# Binder edits against a DUF2573 protein

The target is a DUF2573 domain-containing protein from Bacillales.

Target sequence: METKELSEQLQAMIDKYTELLTGENSNESVEKVQQWIIYNHIAKQMPALAKHWNSLYPEGKEEMKKVVLGIQKKNKELKAKEAESNEEKS

Starting binder sequence: SNQAEYVYTLVVLMPPDDTVEEAYEFFEKVYRDGDVDAGNLSEETKEDLEELAEEYVEYQEEIREEEDEEKAEEIREEMYEDLARKMMRVINR

Structure prediction before any mutation:
């Protein structure tokens, strides 16, 4: 197995995770979810690095806020649709 | 939970020099899932969000006053966890 195959397999996992999280699998949605995963993991593991990055790149910080808020909104909308489907079945 | 992870990340992204009013507006936006023009919030919810905003500013003042960088970082990490937990209680009420 080549390193290229691992990357493709991981990309498939991220694509599926994005679909399960947001209900979407467009390239834009996948990119936003990847950005959130990277930032969230680093912010949890090394908060000082995240804080330093925020100060170095204030425009990037603002875009990151939009990314997280957008994912939150899409996840909430997906859960609302699932709740509506369950009500119709009952 | 996914919501807890979003909230934590958003608190990490807050500007350290926000006023109480600016922090309140941010916590209100997080409460409304980033939607503008949310309807009326209960007075209890508004009070809880204002308390979060006041605590954020107080934490940041404590961080700025701390001369030991390692201790300042410990306070900041405590702030992130504490405020995210408190915000989740407001959301889940």
């Amino acid at each position: 197995m080549e390193t290229k195959e691992l990357s493709e397999q991981l990309q498939a996992m991220i694509d599926k995770y994005t679909e399960l999280l947001t209900g979407e699998n467009s390239n834009e949605s996948v990119e936003k979810v990847q950005q959130w995963i990277i930032y969230n993991h680093i912010a949890k593991q090394m908060p000082a690095l995240a804080k330093h990055w925020n100060s170095l790149y204030p425009e990037g910080k603002e875009e990151m806020k939009k990314v997280v808020l957008g994912i939150q909104k899409k996840n909430k909308e997906l859960k609302a649709k699932e709740a509506e489907s369950n009500e119709e079945k009952s | 939970s996914n919501q807890a992870e979003y909230v934590y990340t958003l608190v990490v992204l807050m500007p350290p020099d926000d006023t109480v009013e600016e922090a309140y507006e941010f916590f209100e936006k997080v409460y409304r899932d980033g939607d503008v023009d949310a309807g009326n919030l209960s007075e209890e919810t508004k009070e809880d969000l204002e308390e979060l905003a006041e605590e954020y500013v107080e934490y940041q003042e404590e961080i700025r006053e701390e001369e030991d960088e390692e201790k300042a970082e410990e306070i900041r990490e405590e702030m992130y966890e504490d405020l995210a937990r408190k915000m989740m209680r407001v959301i889940n009420r």

All structures and outcomes here are computed predictions, and none has been tested by experiment.

1. What does Tyr6Leu do in the binder's first helix, where the tyrosine lies against target Trp36, Ile71, Gln72 and Asn75? It brings a large predicted gain, and this variant becomes the working design. Leucine keeps those contacts except Asn75. Binder Asn2 now meets target Tyr17 and Leu21, while binder Gln3 lets go of target Gln72. A smaller nonpolar side chain probably lets the helix settle more snugly.

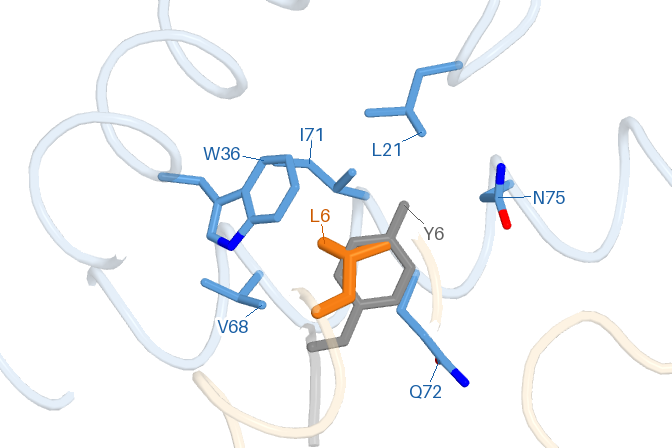
Tyr6Leu is shown with the old side chain in gray, the new one in orange, and target residues including Trp36, Ile71 and Gln72 in blue. The close-ups each come from a single predicted structure, whose polar contacts are dashed; only those that persist from model to model count as bonds in the text.

2. Binder Leu6 touches target Trp36, Ile71 and Gln72, while binder Thr9 hydrogen-bonds to target Trp36 and Asn40 and touches Tyr39 and Val68. How does Leu6His + Thr9Lys fare? It comes out far behind in the prediction and is dropped. The binder cannot be placed reliably on the target. Histidine and a long, charged lysine probably suit this largely nonpolar patch poorly, though their effects cannot be separated.

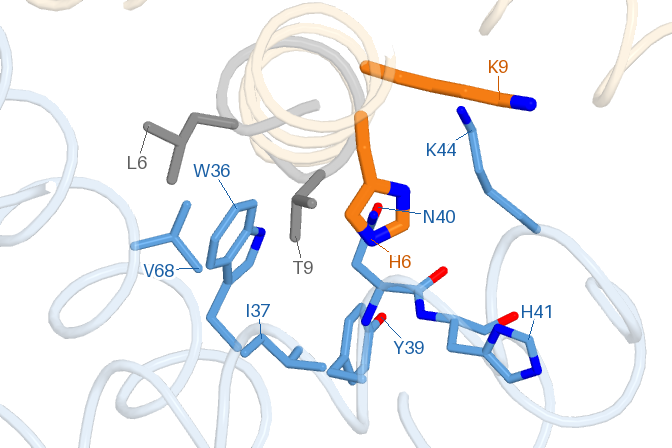
Leu6His + Thr9Lys is laid onto the earlier design's pose, near target Trp36, Tyr39, Asn40 and Val68.

3. What follows from Pro15Asp, at a binder loop residue that only grazes target Lys61 and Lys65? The predicted effect is positive, and the edit joins the working design. Aspartate forms salt bridges with both lysines, an attraction that seems to outweigh the like charge of nearby target Glu62. The backbone of binder Val12 also gains a hydrogen bond to target Asn54.

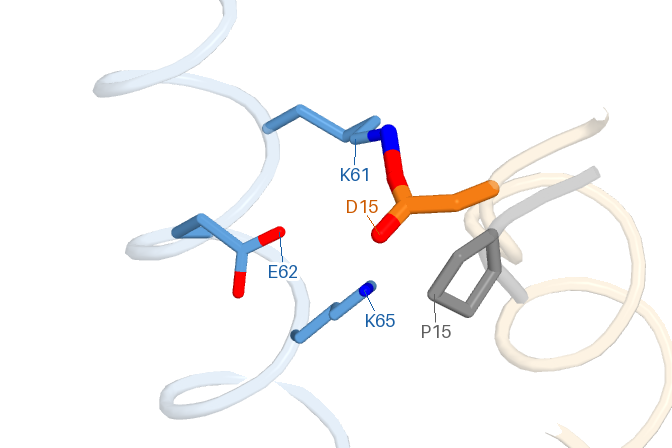
Pro15Asp appears with target Lys61, Glu62 and Lys65.

4. Binder Leu10 rests against target Val68 and Leu69, and binder Val30, in the second helix, makes a backbone hydrogen bond to target Gln72. What does Leu10Phe + Val30Phe bring? The result is a predicted loss, so neither edit stays. Phe10 keeps the leucine's partners, and Phe30 lies against target Leu69 and Gln72. Both rings meet Leu69 and may crowd this spot, but either could be responsible.

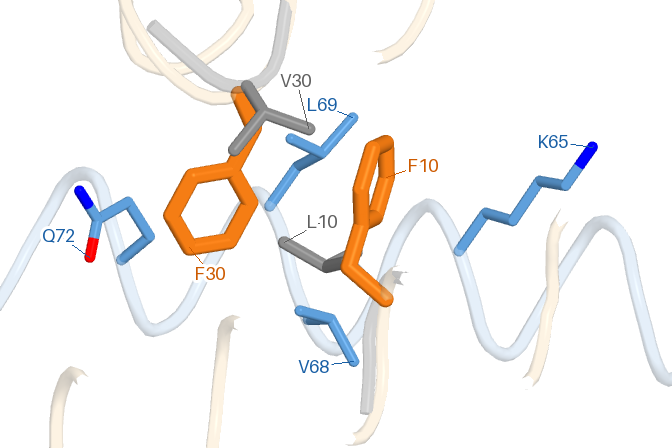
Leu10Phe + Val30Phe is drawn beside target Val68, Leu69 and Gln72.

5. Binder Val12 touches target Tyr39 and Ala43 and bonds through its backbone to Asn54, while binder Glu77, in the fourth helix, touches target Pro47. How does Val12Leu + Glu77Val compare? It comes out behind in the prediction and is set aside. Leu12 only skims target Asn40, Ala43 and Asn54, and Val77 has no lasting contact. Leucine may be too long for the space at 12, although that edit is not tested alone.

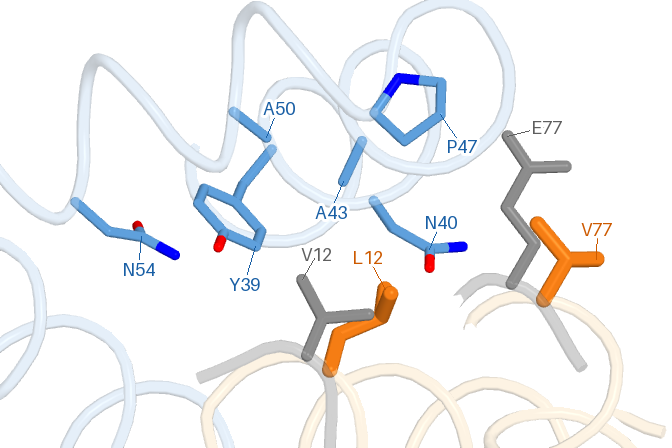
Val12Leu + Glu77Val is shown with target Tyr39, Ala43, Pro47 and Asn54.

6. In the binder's first helix, Tyr8 leans on target Lys44, and Leu13 sits against target Tyr39, Met64 and Lys65. What happens with Tyr8Arg + Leu13Lys? A large predicted loss follows, and the pair is discarded. No dependable binding arrangement emerges. Both edits put positive charge beside target lysines and remove nonpolar surface, so repulsion and poorer packing are plausible causes.

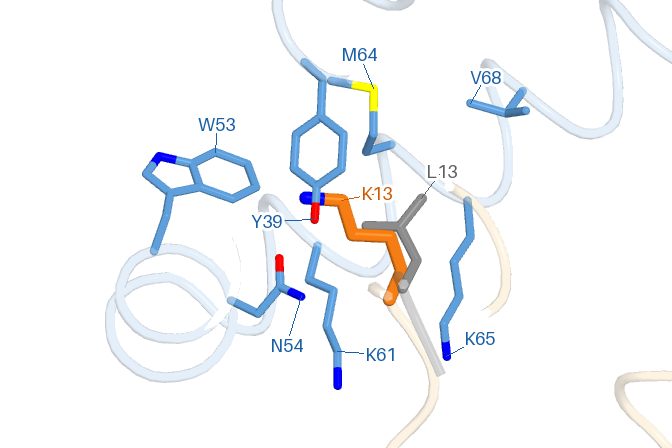
Leu13Lys is laid onto the earlier design's pose, among target Tyr39, Lys61, Met64 and Lys65.

7. Binder Asp33, in the second helix, hydrogen-bonds to target Gln72, touches Lys73 and forms a salt bridge with Lys76, while binder Asp35, in the following loop, has no regular partner. What is the effect of Asp33Ala + Asp35Ala? The pair comes out ahead in the prediction and is carried forward. Ala33 still touches Gln72, and the backbones of binder Arg32 and Ala35 now hydrogen-bond to target Lys76. These bonds may more than replace the salt bridge, but neither edit can be credited alone.

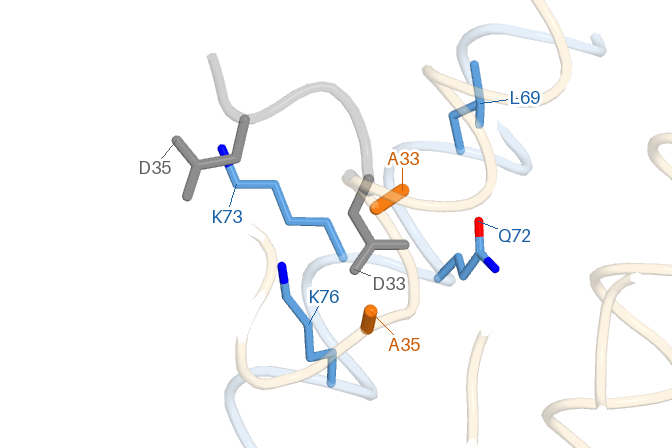
Asp33Ala + Asp35Ala appears beside target Gln72, Lys73 and Lys76.

8. How does Leu10Asn + Tyr80Glu fare, given that binder Leu10 touches target Val68 and Leu69 and binder Tyr80, in the fourth helix, makes no consistent contact? The predicted effect is negative, and the working design stands. Asn10 keeps Val68 and hydrogen-bonds to target Gln72, while Glu80 finds no steady partner. Asparagine may suit a helix in nonpolar surroundings poorly, or losing the tyrosine may unsettle the binder's own fold.

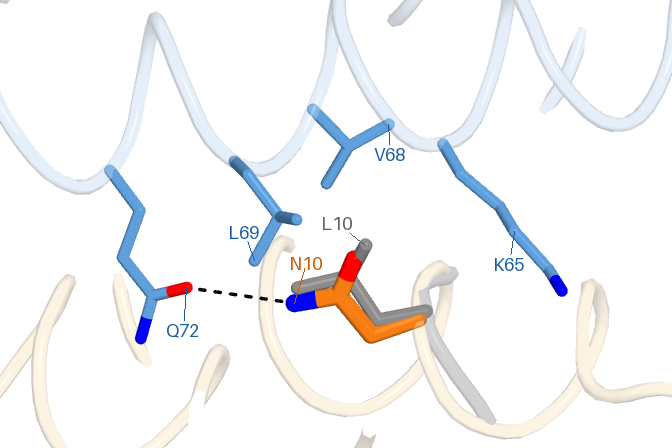
Leu10Asn is drawn with target Val68, Leu69 and Gln72.

9. The backbone of binder Val30 bonds to target Gln72, and binder Glu77 lies against target Pro47. What comes of Val30Ile + Glu77Ile? The prediction is about level, and the edits are not kept. Both contacts survive, and binder Glu73 adds a hydrogen bond to the backbone of target Ala48. Presumably neither retained contact depends much on the original side chain.

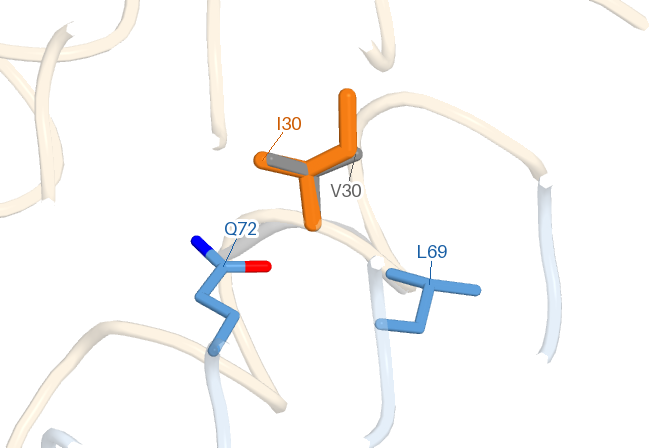
Val30Ile is shown near target Leu69 and Gln72.

10. What does Met14Arg do in the binder loop, where methionine just brushes target Lys61 and Lys65? It produces a large predicted loss and is dropped. Arginine brings its positive charge close to Lys65, and binder Phe26 loses its contact with that same lysine. Charge repulsion is the likely reason.

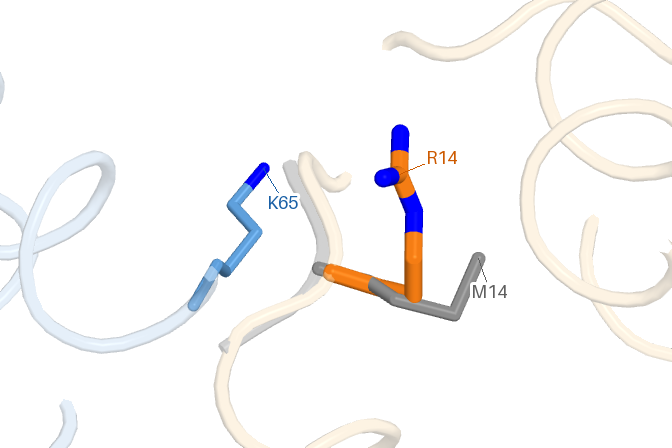
Met14Arg appears next to target Lys65.

11. How does Glu77Leu compare, at the binder position that rests on target Pro47? The predicted effect is neutral, so the working design keeps glutamate. Leucine touches the same proline, which suggests that the carbon portion of either side chain serves and the charge matters little.

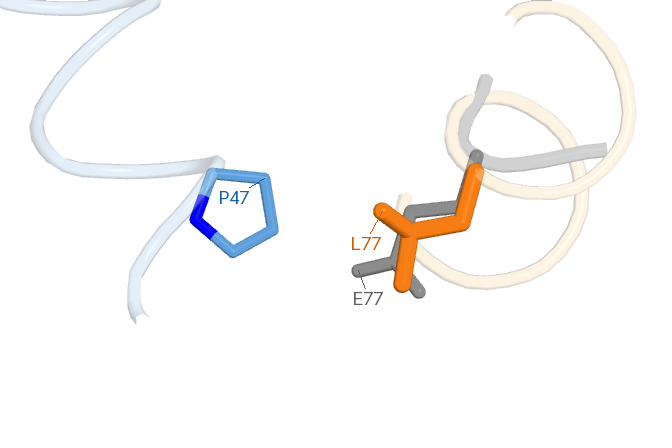
Glu77Leu is drawn beside target Pro47.

12. Binder Gln3 touches target Lys79, and binder Val30 has its backbone bond to target Gln72. What follows from Gln3Glu + Val30Ile? The prediction hardly moves, and neither edit is adopted. Glu3 adds a salt bridge to Lys79, and Ile30 preserves the backbone bond. An ion pair at the edge of the interface may add little because water competes for both charges.

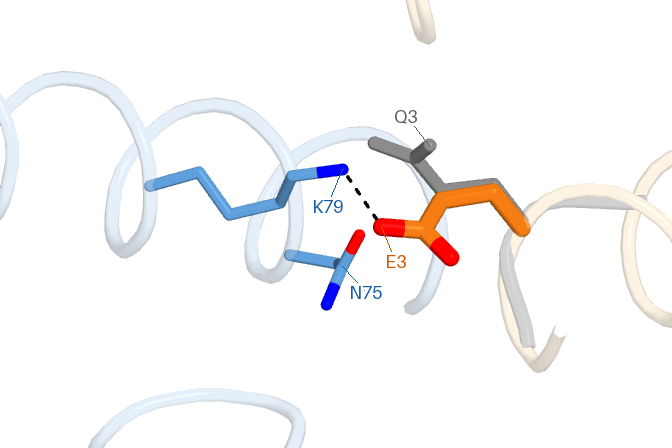
Gln3Glu is shown with target Asn75 and Lys79.

13. What happens with Leu13Arg, where the binder's leucine nestles among target Tyr39, Lys61, Met64 and Lys65? The variant comes out far behind in the prediction and is discarded. The binder shifts, leaving arginine in only faint contact with target Asn40 and Ala43, and the backbone bonds from binder Val12 and Val30 disappear. A nonpolar pocket flanked by lysines probably cannot accommodate a positive side chain.

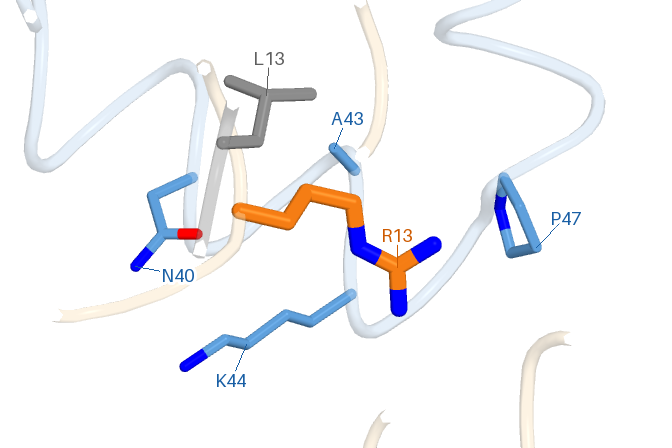
Leu13Arg appears with target Asn40, Ala43, Lys44 and Pro47, the old binder laid onto the new pose.

14. Binder Gly34 ends the second helix, lightly touching target Gln72 and Lys76. What does Gly34Pro bring? The predicted effect is strongly negative, and glycine stays. Proline lies against Lys76, which now bonds to the backbones of binder Val30 and Tyr31 instead of Arg32. Glycines at helix ends often adopt backbone angles that proline cannot, so the turn may be distorted.

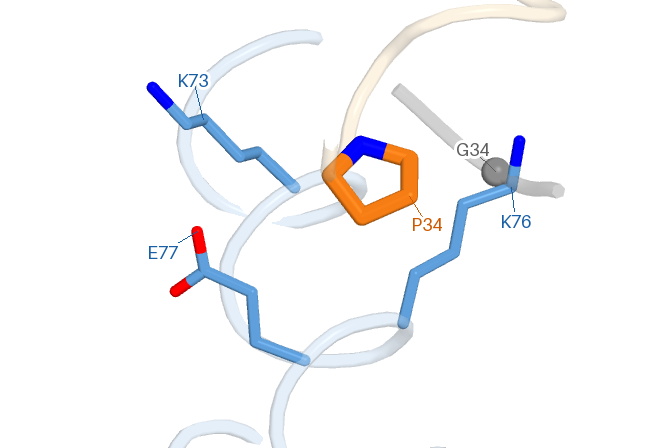
Gly34Pro is shown with target Lys73, Lys76 and Glu77, the old binder laid onto the new pose.

15. Binder Glu5 touches target Trp36, hydrogen-bonds to Asn40 and forms a salt bridge with Lys44, while binder Gly34 grazes target Gln72 and Lys76. How does Glu5Thr + Gly34Lys fare? The predicted loss is large, and both edits are dropped. Thr5 retains only Trp36, and Lys34 lies against target Lys76. The missing polar contacts, a strained turn or the pairing of like charges could each contribute.

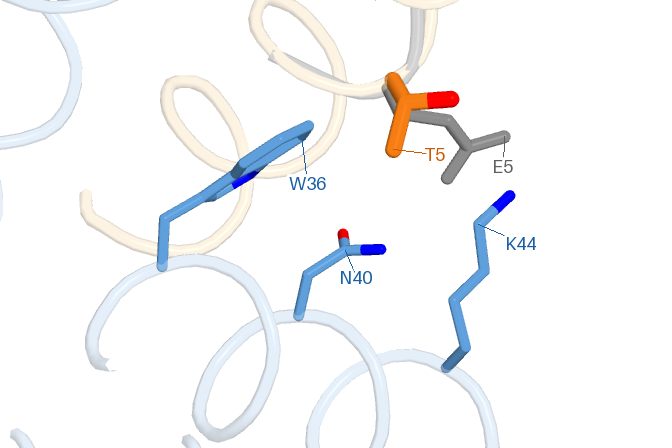
Glu5Thr is drawn with target Trp36, Asn40 and Lys44.

16. Binder Leu13 sits among target Tyr39, Lys61, Met64 and Lys65, and binder Ile91, in the fourth helix, scarcely reaches target Gln72. What is the effect of Leu13Ile + Ile91Met? The pair comes out behind in the prediction and is not kept. Both positions retain their partners. Binder Val30 loses its backbone bond, while binder Asp15 regains salt bridges absent from the working design's model. The contacts do not clearly explain the loss, though isoleucine's branching may fit the pocket less well.

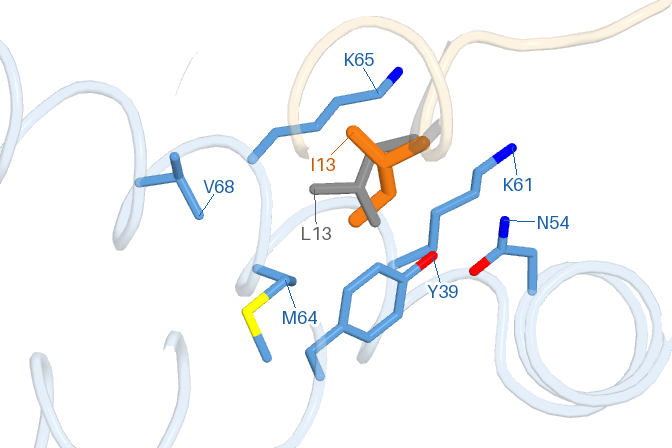
Leu13Ile appears among target Tyr39, Lys61, Met64 and Lys65.

17. What does Leu10Ala do, where the binder's leucine meets target Val68 and Leu69? The prediction is essentially unchanged, and leucine stays. Alanine only brushes Val68, but binder Lys29 and Ala33 now touch target Leu69. These neighbours may make up for the smaller side chain.

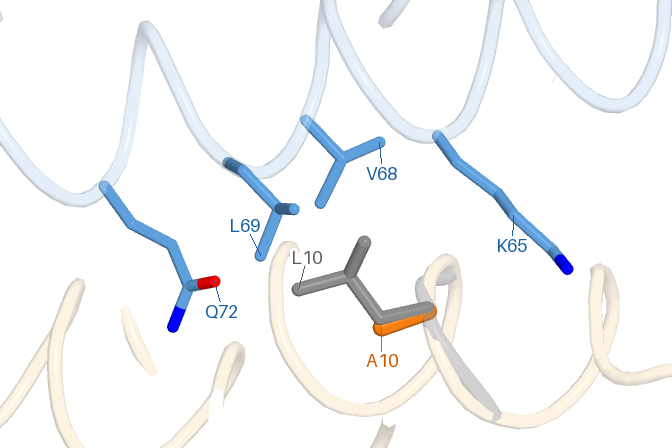
Leu10Ala is shown beside target Val68 and Leu69.

The best design overall carries Tyr6Leu + Pro15Asp + Asp33Ala + Asp35Ala. It comes out far ahead of the start in the prediction, with a confidently modelled interface.

Final binder sequence: SNQAELVYTLVVLMDPDDTVEEAYEFFEKVYRAGAVDAGNLSEETKEDLEELAEEYVEYQEEIREEEDEEKAEEIREEMYEDLARKMMRVINR

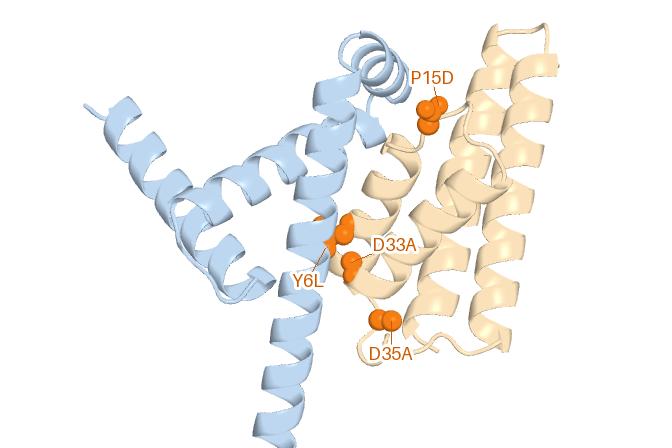
The whole final complex is shown with the target in pale blue, the binder in pale orange and the side chains that differ from the start as orange spheres.

What does this target want from a binder? The predictions favor a first helix that lays compact side chains against target Trp36, Tyr39, Ala43, Met64, Val68 and Ile71. In the binder, that means leucine rather than tyrosine at 6 and leucine at 13. Hydrogen-bonding Thr9, small Val12 and acidic Glu5 also appear worth keeping, though the evidence comes from paired edits. Beyond that helix, the predictions favor aspartate at 15, near target Lys61 and Lys65, and alanines on either side of binder Gly34, where the backbone can bond to target Lys76.

Binder positions 3 and 77 are more forgiving, as are alanine at 10 and isoleucine at 30. The predictions weigh against positive charge at 13 or 14, near the target's lysines, against phenylalanines at 10 and 30 together, and against replacing the glycine that ends the second helix.